Side-chain swaps in an antibody Fv against a Streptomycetaceae peptidase

The target is a peptidase from Streptomycetaceae: MSEAAETAETAETAEAGGISASRVYYTTSEKTTKVRSGPSTSHRLVRTLPKHSAVNIGCQCDGEKVSGPYGTSKIWDRIAPGQYIPDAYVHTGSDGYVAPRC

The starting Fv, with heavy (H:) and light (L:) chains each numbered sequentially, is: VH: QVQLQESGPGLVKPSETLSLTCTVSGFSVSDYILHWVRQAPGKGLEWLGVIQEDEYTAYNTPFTSRLTISVDTSKNQFSLKLSSVTAADTAVYYCARADGDVIAHWGQGTLVTVSS VL: EIVLTQSPDFQSVTPKEKVTITCRASQSIQRFLHWYQQKPDQSPKLLIKHASTLQSGIPSRFSGSGSGTDFTLTINSLEAEDAATYYCQQTFSFPHTFGQGTKLEIK

The predicted pose of the binder on its target:
């Protein structure tokens, strides 16, 4: 099954015209993940992701430091326009950036 | 087997508080995202709000000042309070449980009439 | 707020025919679009989740397609019990919103 098509926010490295499999990550299986309109928990709640949700990380930026299942981090992941989650809730296999900076 | 059942008064006077309880079985309220949805007679479905397993809530815009959704884990129930009701709040009220991010289990609904 | 507009509002159809109902979103909701069936005096029932995934226990004559802003529910060989009102719903952002509904009647 071929990889999903790329989006403009996530597509800089796509092979064969689609979103790279390396940009699909999963949120924690321990709890749901709140999606914010910006890189802090004081930004508006946009939606809630179920445990172990697949996400595309389009870009990452610094924001509020959050402690989560994967440690404490100031990194926030933009998963759609106006939709941010704390990287501390995402299993990326890295403590640092895995996507372009926002 | 997953079941949800609404209960509460079927008649509420204008300006008072509409209060409903959803009693569930087959799952724990603390493990799932839980919703309230209503449907005025002859009309479409209207999402009211959600409560998450950590009791964080989100409400539909017209209801942010009047609506409270809460959970009672010890009774395995969650509830809705809607203050300052008018005839426009007459509807069938549904409690519901999400599977993932999608509502998959609905109560049978209870009609609440707002009338003097 | 994301508005979902269904088409048509009402359709009278013959058994065994193919039925198509559309849902258009006011902005992209990716694939976070779901379809519900509601028969008179009953609770809604989930048919299709995430645009195209058939819910367990739902007959295979139901299917869904689309992404972004344009979505379609298809009933490939309509049966009498499919007389109902059909709603699309988005979960891409709060508030979750429903389409206005499409009522199907069987001739």
């Amino acid at each position: 099954m071929s990889e999903a098509a790329e989006t403009a926010e996530t597509a800089e490295t796509a092979e064969a015209g689609g979103i790279s499999a390396s940009r699909v990550y999963y949120t924690t299986s321990e709890k749901t993940t709140k999606v914010r309109s910006g890189p802090s928990t004081s930004h508006r709640l946009v939606r809630t992701l179920p445990k172990h949700s697949a996400v595309n990380i389009g870009c990452q930026c610094d924001g509020e430091k959050v402690s989560g299942p994967y440690g404490t981090s100031k990194i926030w992941d933009r998963i759609a326009p106006g939709q941010y989650i704390p990287d501390a809730y995402v299993h990326t296999g890295s403590d640092g950036y895995v996507a372009p900076r926002c | 087997q997953v079941q949800l059942q609404e209960s509460g008064p079927g008649l509420v006077k204008p300006s008072e508080t509409l209060s409903l309880t959803c009693t569930v079985s087959g799952f724990s309220v603390s493990d799932y995202i839980l919703h309230w949805v209503r449907q005025a007679p002859g009309k479409g479905l209207e999402w009211l709000g959600v409560i998450q397993e950590d009791e964080y809530t989100a409400y539909n815009t017209p209801f942010t000042s009047r609506l409270t959704i809460s959970v009672d884990t010890s009774k395995n129930q969650f509830s809705l309070k809607l203050s300052s009701v008018t005839a426009a709040d007459t509807a069938v009220y549904y409690c519901a449980r999400a599977d993932g991010d999608v509502i998959a289990h609905w109560g049978q609904g209870t009609l609440v009439t707002v009338s003097s | 707020e994301i508005v979902l507009t269904q088409s048509p509002d009402f359709q009278s159809v013959t058994p065994k025919e193919k039925v198509t109902i559309t849902c258009r979103a006011s902005q992209s909701i990716q694939r976070f679009l779901h379809w519900y069936q509601q028969k008179p005096d009953q609770s809604p029932k989930l048919l299709i989740k995430h645009a195209s995934t058939l819910q367990s226990g739902i007959p295979s004559r139901f299917s869904g397609s689309g992404s972004g802003t344009d979505f379609t529910l298809t009933i490939n060989s309509l049966e009498a019990e499919d007389a109902a009102t059909y709603y699309c719903q988005q979960t891409f952002s709060f508030p979750h919103t429903f389409g206005q509904g499409t009522k199907l009647e069987i001739k």

All structures and binding effects here are computed estimates, untested by experiment.

The first design swaps T to D at position L:91, where threonine only grazes the target's R47. Predicted affinity falls far below that of the starting Fv, which remains the baseline. The variant cannot be placed reliably on the target, so the contacts offer no explanation, although a new charge at a partly enclosed site may be costly.

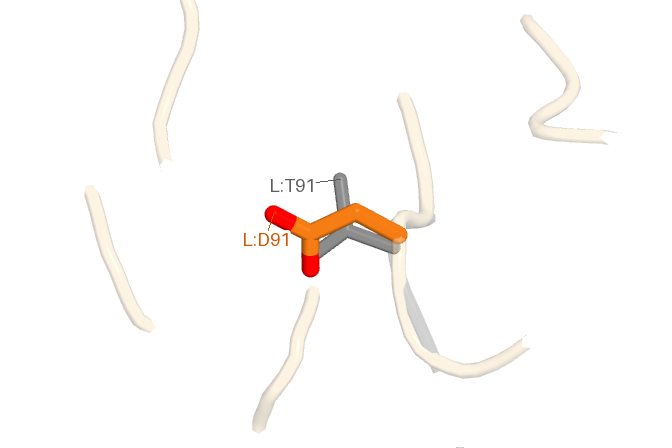
T to D at L:91 is laid onto the earlier pose, with the old side chain gray and the new one orange; target residues, blue in other close-ups, are too distant to draw. The close-ups each come from a single predicted structure, whose polar contacts are dashed; the text follows the consensus of the predictions, so the two can differ.

The next design swaps Y to E at position H:56, where tyrosine rests against the target's K34 and L45. Judged against the baseline, its modeled hold is far firmer, and it becomes the new baseline. Glutamate keeps the L45 contact and forms salt bridges with K34 and R36. The pose shifts: H:Q52 moves its packing from target T48 to L45, L:F92 settles against target R47, and H:E53 loses its packing and backbone hydrogen bond to target T32. The gain probably comes from matching an acid to a basic patch.

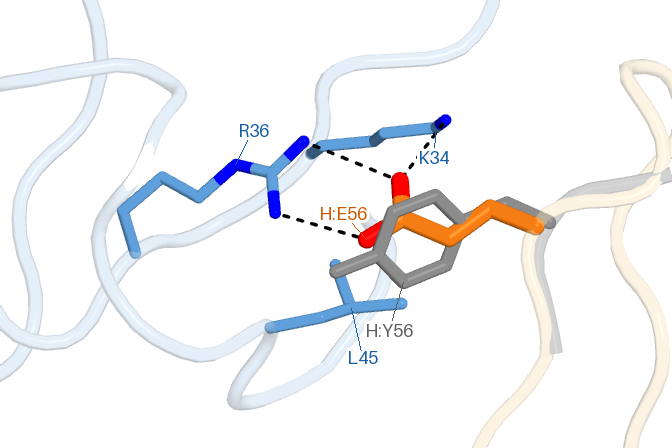
Y to E at H:56 is shown in the new pose with target K34, R36 and L45.

With H:E56 carried forward, we swap D to Q at position H:101, where aspartate lies against target P50. This design is predicted to bind far more loosely, and the baseline stands. Glutamine still meets P50, but the pose shifts, adding heavy-chain contacts with target T32 and K34 while L:F92 loses its packing against R47. These mixed changes do not readily explain so large a loss.

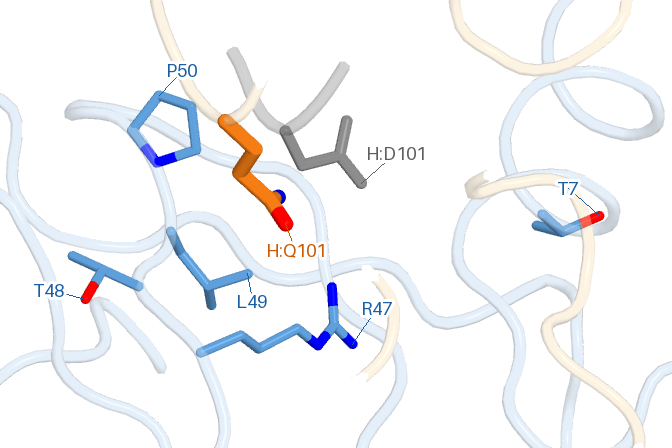
D to Q at H:101 is shown with target T7, R47, T48, L49 and P50.

Now consider E to F at position H:56, replacing the glutamate that pairs with target K34 and R36 and touches L45. According to the model, the swap greatly decreases binding, so glutamate stays. The Fv adopts a different pose, in which phenylalanine has no lasting partner. Since both aromatic residues do much worse than glutamate, negative charge seems to matter more here than bulk.

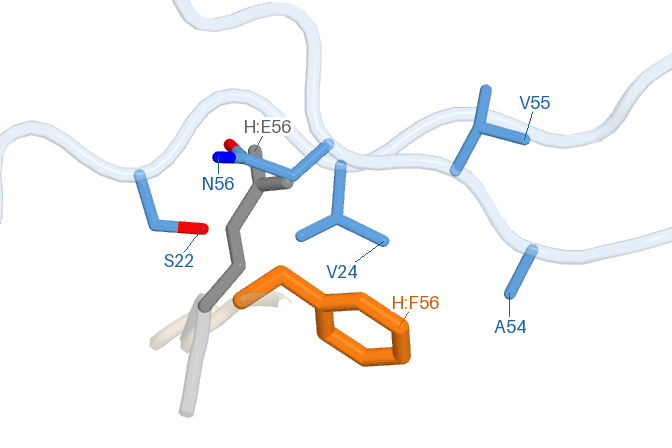
E to F at H:56 is shown in the new pose with target S22, V24, A54, V55 and N56.

Another design swaps F to E at position L:92. This phenylalanine sits against target A80 and Q83, and it both touches R47 and hydrogen bonds through its backbone to R47 and Q83. Predicted affinity declines steeply, and the swap is dropped. No dependable pose emerges, but a plausible reading is that a carboxylate, which prefers water, cannot replace the ring's nonpolar surface.

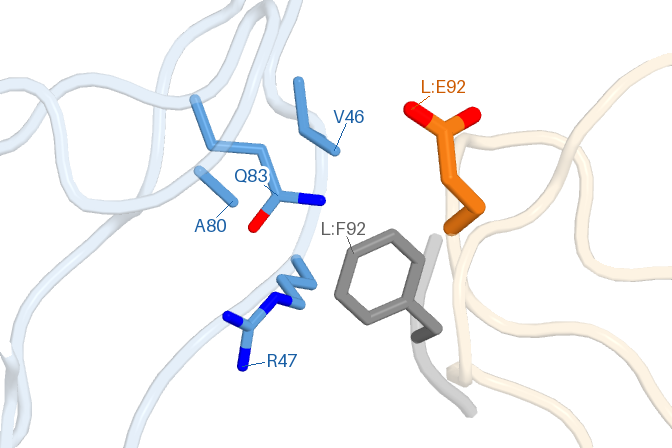
F to E at L:92 is shown with target V46, R47, A80 and Q83.

Next is D to E at position H:99, where aspartate has no stable contact with the target. The modeled hold is neither firmer nor looser, so the baseline is kept. Glutamate carries the same charge slightly farther out and still finds no partner, which probably explains the tie.

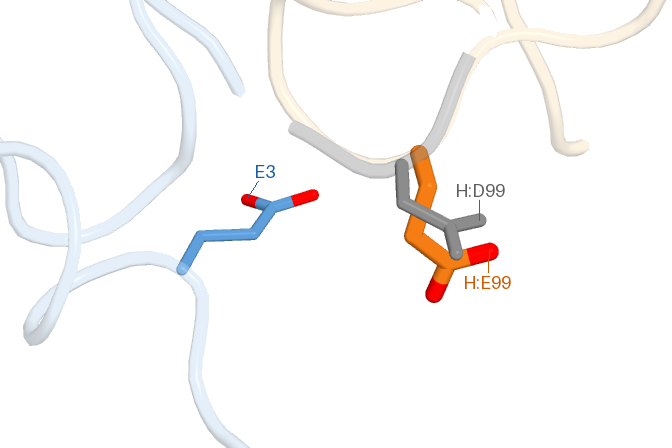
D to E at H:99 is shown with target E3.

We then swap Q to I at position L:30, where glutamine just brushes target I79 and A80. The design is expected to bind more loosely and is set aside. Isoleucine touches target T10 in a shifted pose, so a new contact apparently need not pay for the rearrangement that comes with it.

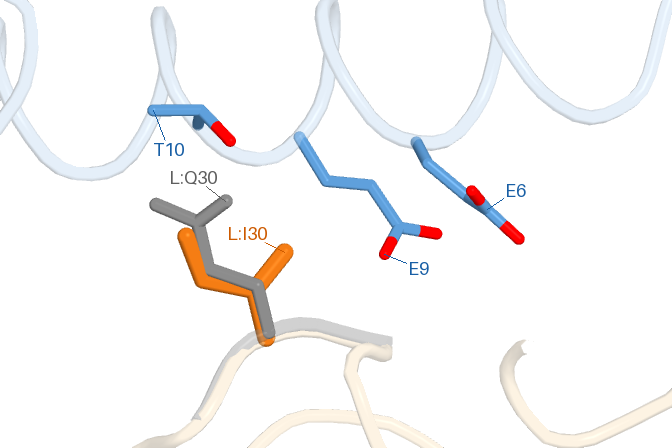
Q to I at L:30 is shown in the new pose with target E6, E9 and T10.

The following design swaps S to Y at position L:28, a serine with no persistent target contact. In the model, binding is essentially unaffected, and serine stays. The pose shifts, yet tyrosine also fails to engage the target, suggesting that the added bulk lies outside the interface.

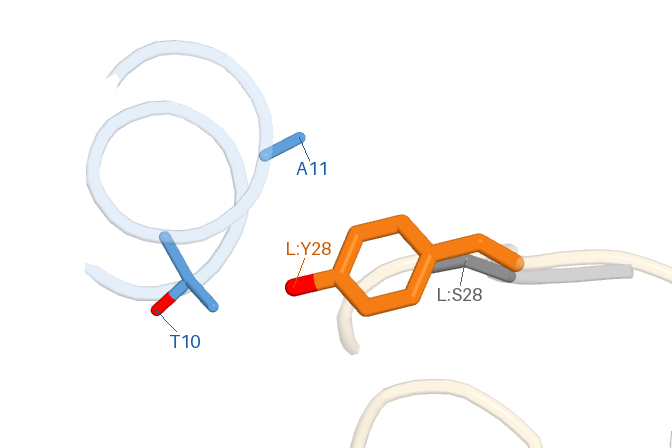
S to Y at L:28 is shown in the new pose with target T10 and A11.

Now take D to I at position H:54, where aspartate forms a salt bridge with target K34. Computed affinity drops far below the baseline, which is retained. Isoleucine makes no lasting contact. As the pose shifts, H:E53 pairs with K34 instead, and H:Q52 moves its packing from target L45 back to T48. The substitute bridge does not appear to compensate, so the placement of the acid probably matters as well as its charge.

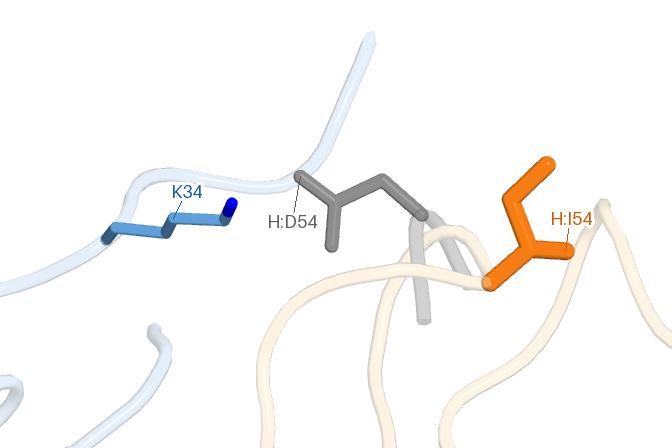
D to I at H:54 is shown with target K34.

The next swap is Q to T at position H:52, where glutamine touches target L45 and hydrogen bonds to T48. Its predicted hold is firmer, and this design becomes the baseline, carrying both H:T52 and H:E56. Threonine gives up glutamine's contacts and lies against target K34. The shorter, less flexible side chain may fit better beside the lysine that H:D54 and H:E56 engage, outweighing the lost hydrogen bond.

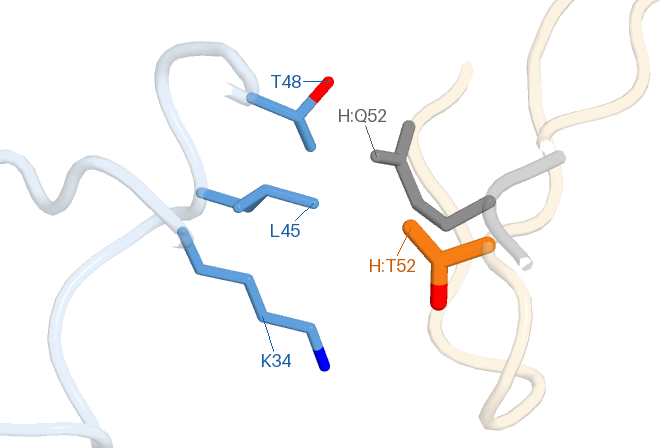
Q to T at H:52 is shown with target K34, L45 and T48.

On this baseline we swap F to L at position L:92, where phenylalanine contacts target A80 and Q83 and its backbone bonds to R47 and Q83. The design is predicted to bind more loosely, so phenylalanine stays. Leucine preserves the backbone hydrogen bonds in a shifted pose but loses the packing. Being nonpolar seems insufficient without the ring's reach and broad face.

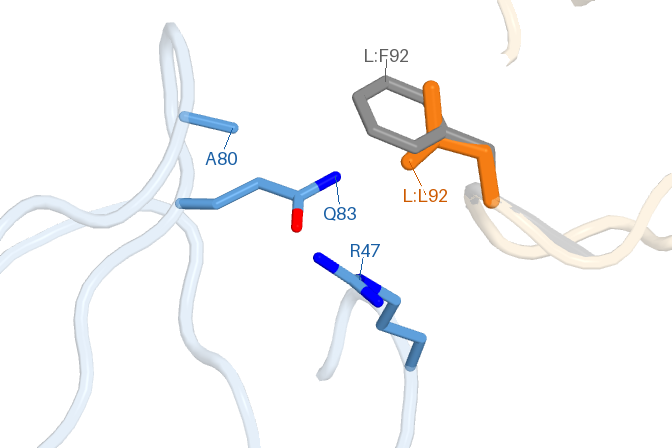
F to L at L:92 is shown with target R47, A80 and Q83.

Another design swaps T to N at position L:53, where threonine has no regular target partner. According to the model, binding is about the same, and the swap is not kept. Asparagine does reach target E6, but this contact is probably too peripheral to add much.

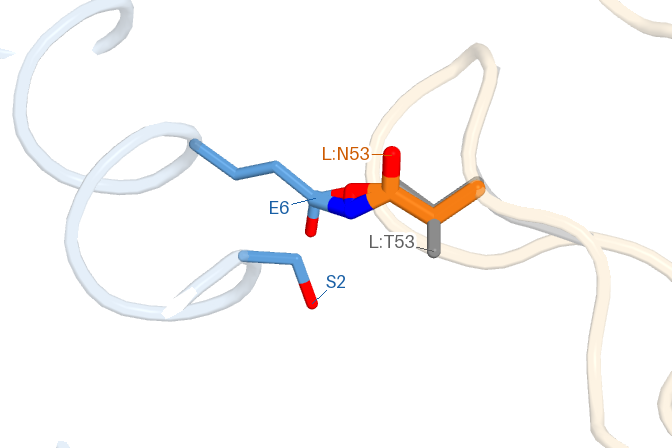
T to N at L:53 is shown with target S2 and E6.

Next comes Q to F at position L:30, where glutamine now only skims target A80. Predicted affinity shows no real departure from the baseline, which stands. Phenylalanine makes no stable contact. Its tolerance suggests that the earlier loss with isoleucine reflects branching or the altered pose more than nonpolar character.

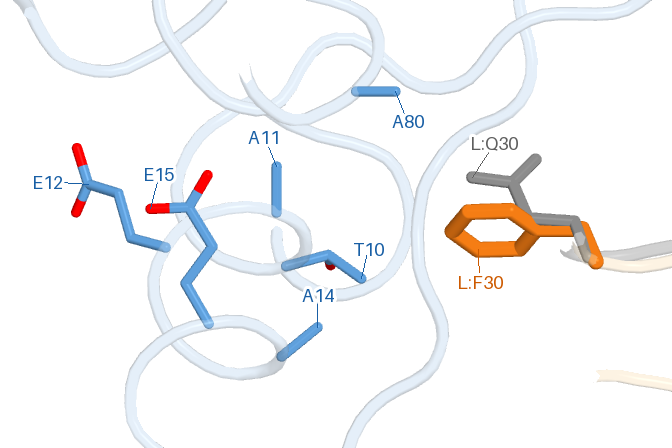
Q to F at L:30 is shown with target T10, A11, E12, A14, E15 and A80.

We also swap S to G at position L:28, where serine still has no steady partner. The computed hold is about as firm as before, leaving the baseline in place. Glycine makes no lasting contact either. With glycine, serine and tyrosine performing alike, size seems unimportant here.

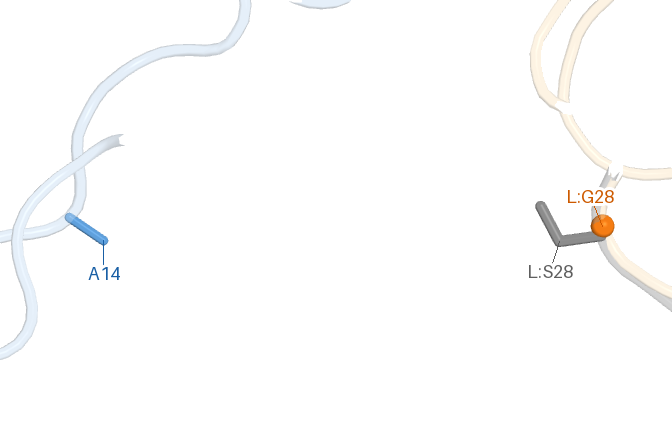
S to G at L:28 is shown with target A14.

Now consider F to Q at position L:94. Phenylalanine lies across target L45, V46 and R47, with a hydrogen bond between its backbone and that of V46. The variant is predicted to bind far more loosely and is discarded. Glutamine keeps the backbone bond and touches V46, but loses L45 and R47. A narrow polar side chain probably cannot cover this stretch as the ring does.

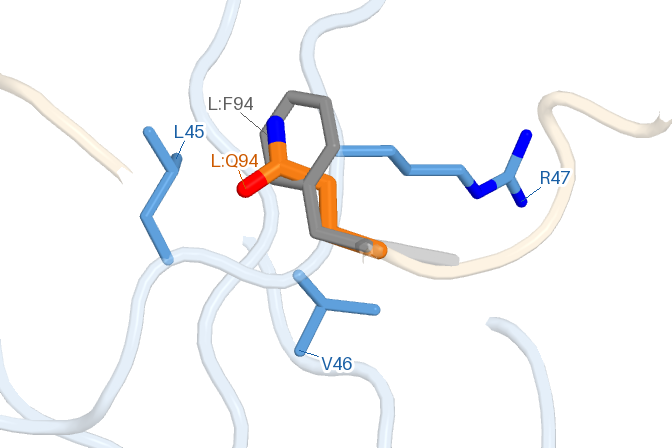
F to Q at L:94 is shown with target L45, V46 and R47.

The next design swaps D to K at position H:99, reversing the charge of a residue without a stable target contact. Modeled binding is essentially unchanged, and aspartate is retained. Although the pose shifts, lysine also finds no partner, so the sign of the charge appears to matter little here.

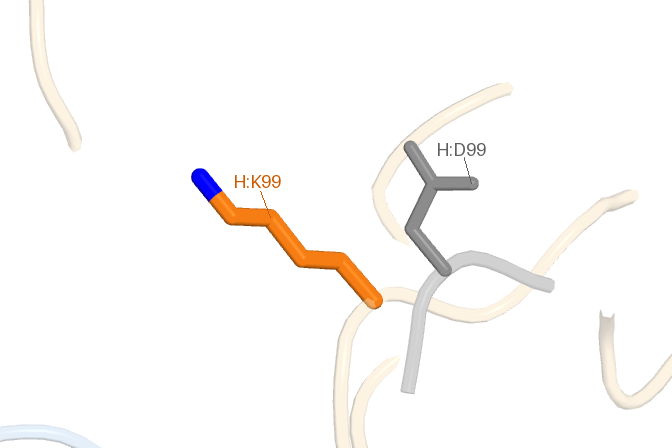
D to K at H:99 is shown with no target residue near enough to draw.

We then swap F to H at position L:92, replacing the residue that rests on target A80 and Q83 and bonds through its backbone to R47 and Q83. Predicted affinity declines sharply, and the baseline holds. In the shifted pose, histidine only grazes R47 and Q83, and the hydrogen bonds are gone. Taken with leucine and glutamate, this suggests that the site needs both size and nonpolar character, with polarity the costlier fault.

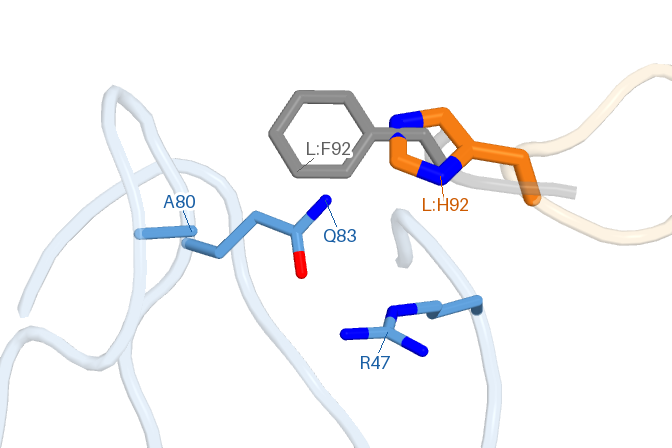
F to H at L:92 is shown with target R47, A80 and Q83.

The best design of the series combines Y to E at position H:56 with Q to T at position H:52. It is predicted to bind far better than the starting Fv, and its interface is modeled with confidence.

Its sequence is: VH: QVQLQESGPGLVKPSETLSLTCTVSGFSVSDYILHWVRQAPGKGLEWLGVITEDEETAYNTPFTSRLTISVDTSKNQFSLKLSSVTAADTAVYYCARADGDVIAHWGQGTLVTVSS VL: EIVLTQSPDFQSVTPKEKVTITCRASQSIQRFLHWYQQKPDQSPKLLIKHASTLQSGIPSRFSGSGSGTDFTLTINSLEAEDAATYYCQQTFSFPHTFGQGTKLEIK

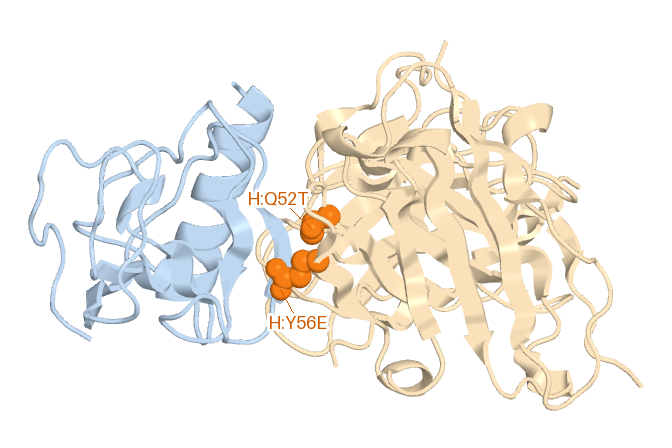
The final complex is shown with the target pale blue, the binder pale orange and the changed side chains, H:T52 and H:E56, as orange spheres.

The predictions favor a binder that meets this target with acids from the heavy chain and nonpolar rings from the light chain. H:D54 pairs with target K34, H:E56 pairs with K34 and R36, and a compact threonine at H:52 sits alongside. Phenylalanine is preferred at L:92, against target A80 and Q83, and at L:94, across target L45 to R47. Aspartate at H:101, beside target P50, is also favored over glutamine, for reasons the contacts leave unclear. Other modeled contacts, such as L:R31 with target E6 and L:F32 with target R47, are not tested by any swap.

The same predictions argue against replacing the acids at H:54 and H:56 with nonpolar residues, making either ring smaller or more polar, or placing aspartate at L:91 or isoleucine at L:30. Positions H:99, L:28 and L:53 tolerate the swaps tried but offer no predicted gain.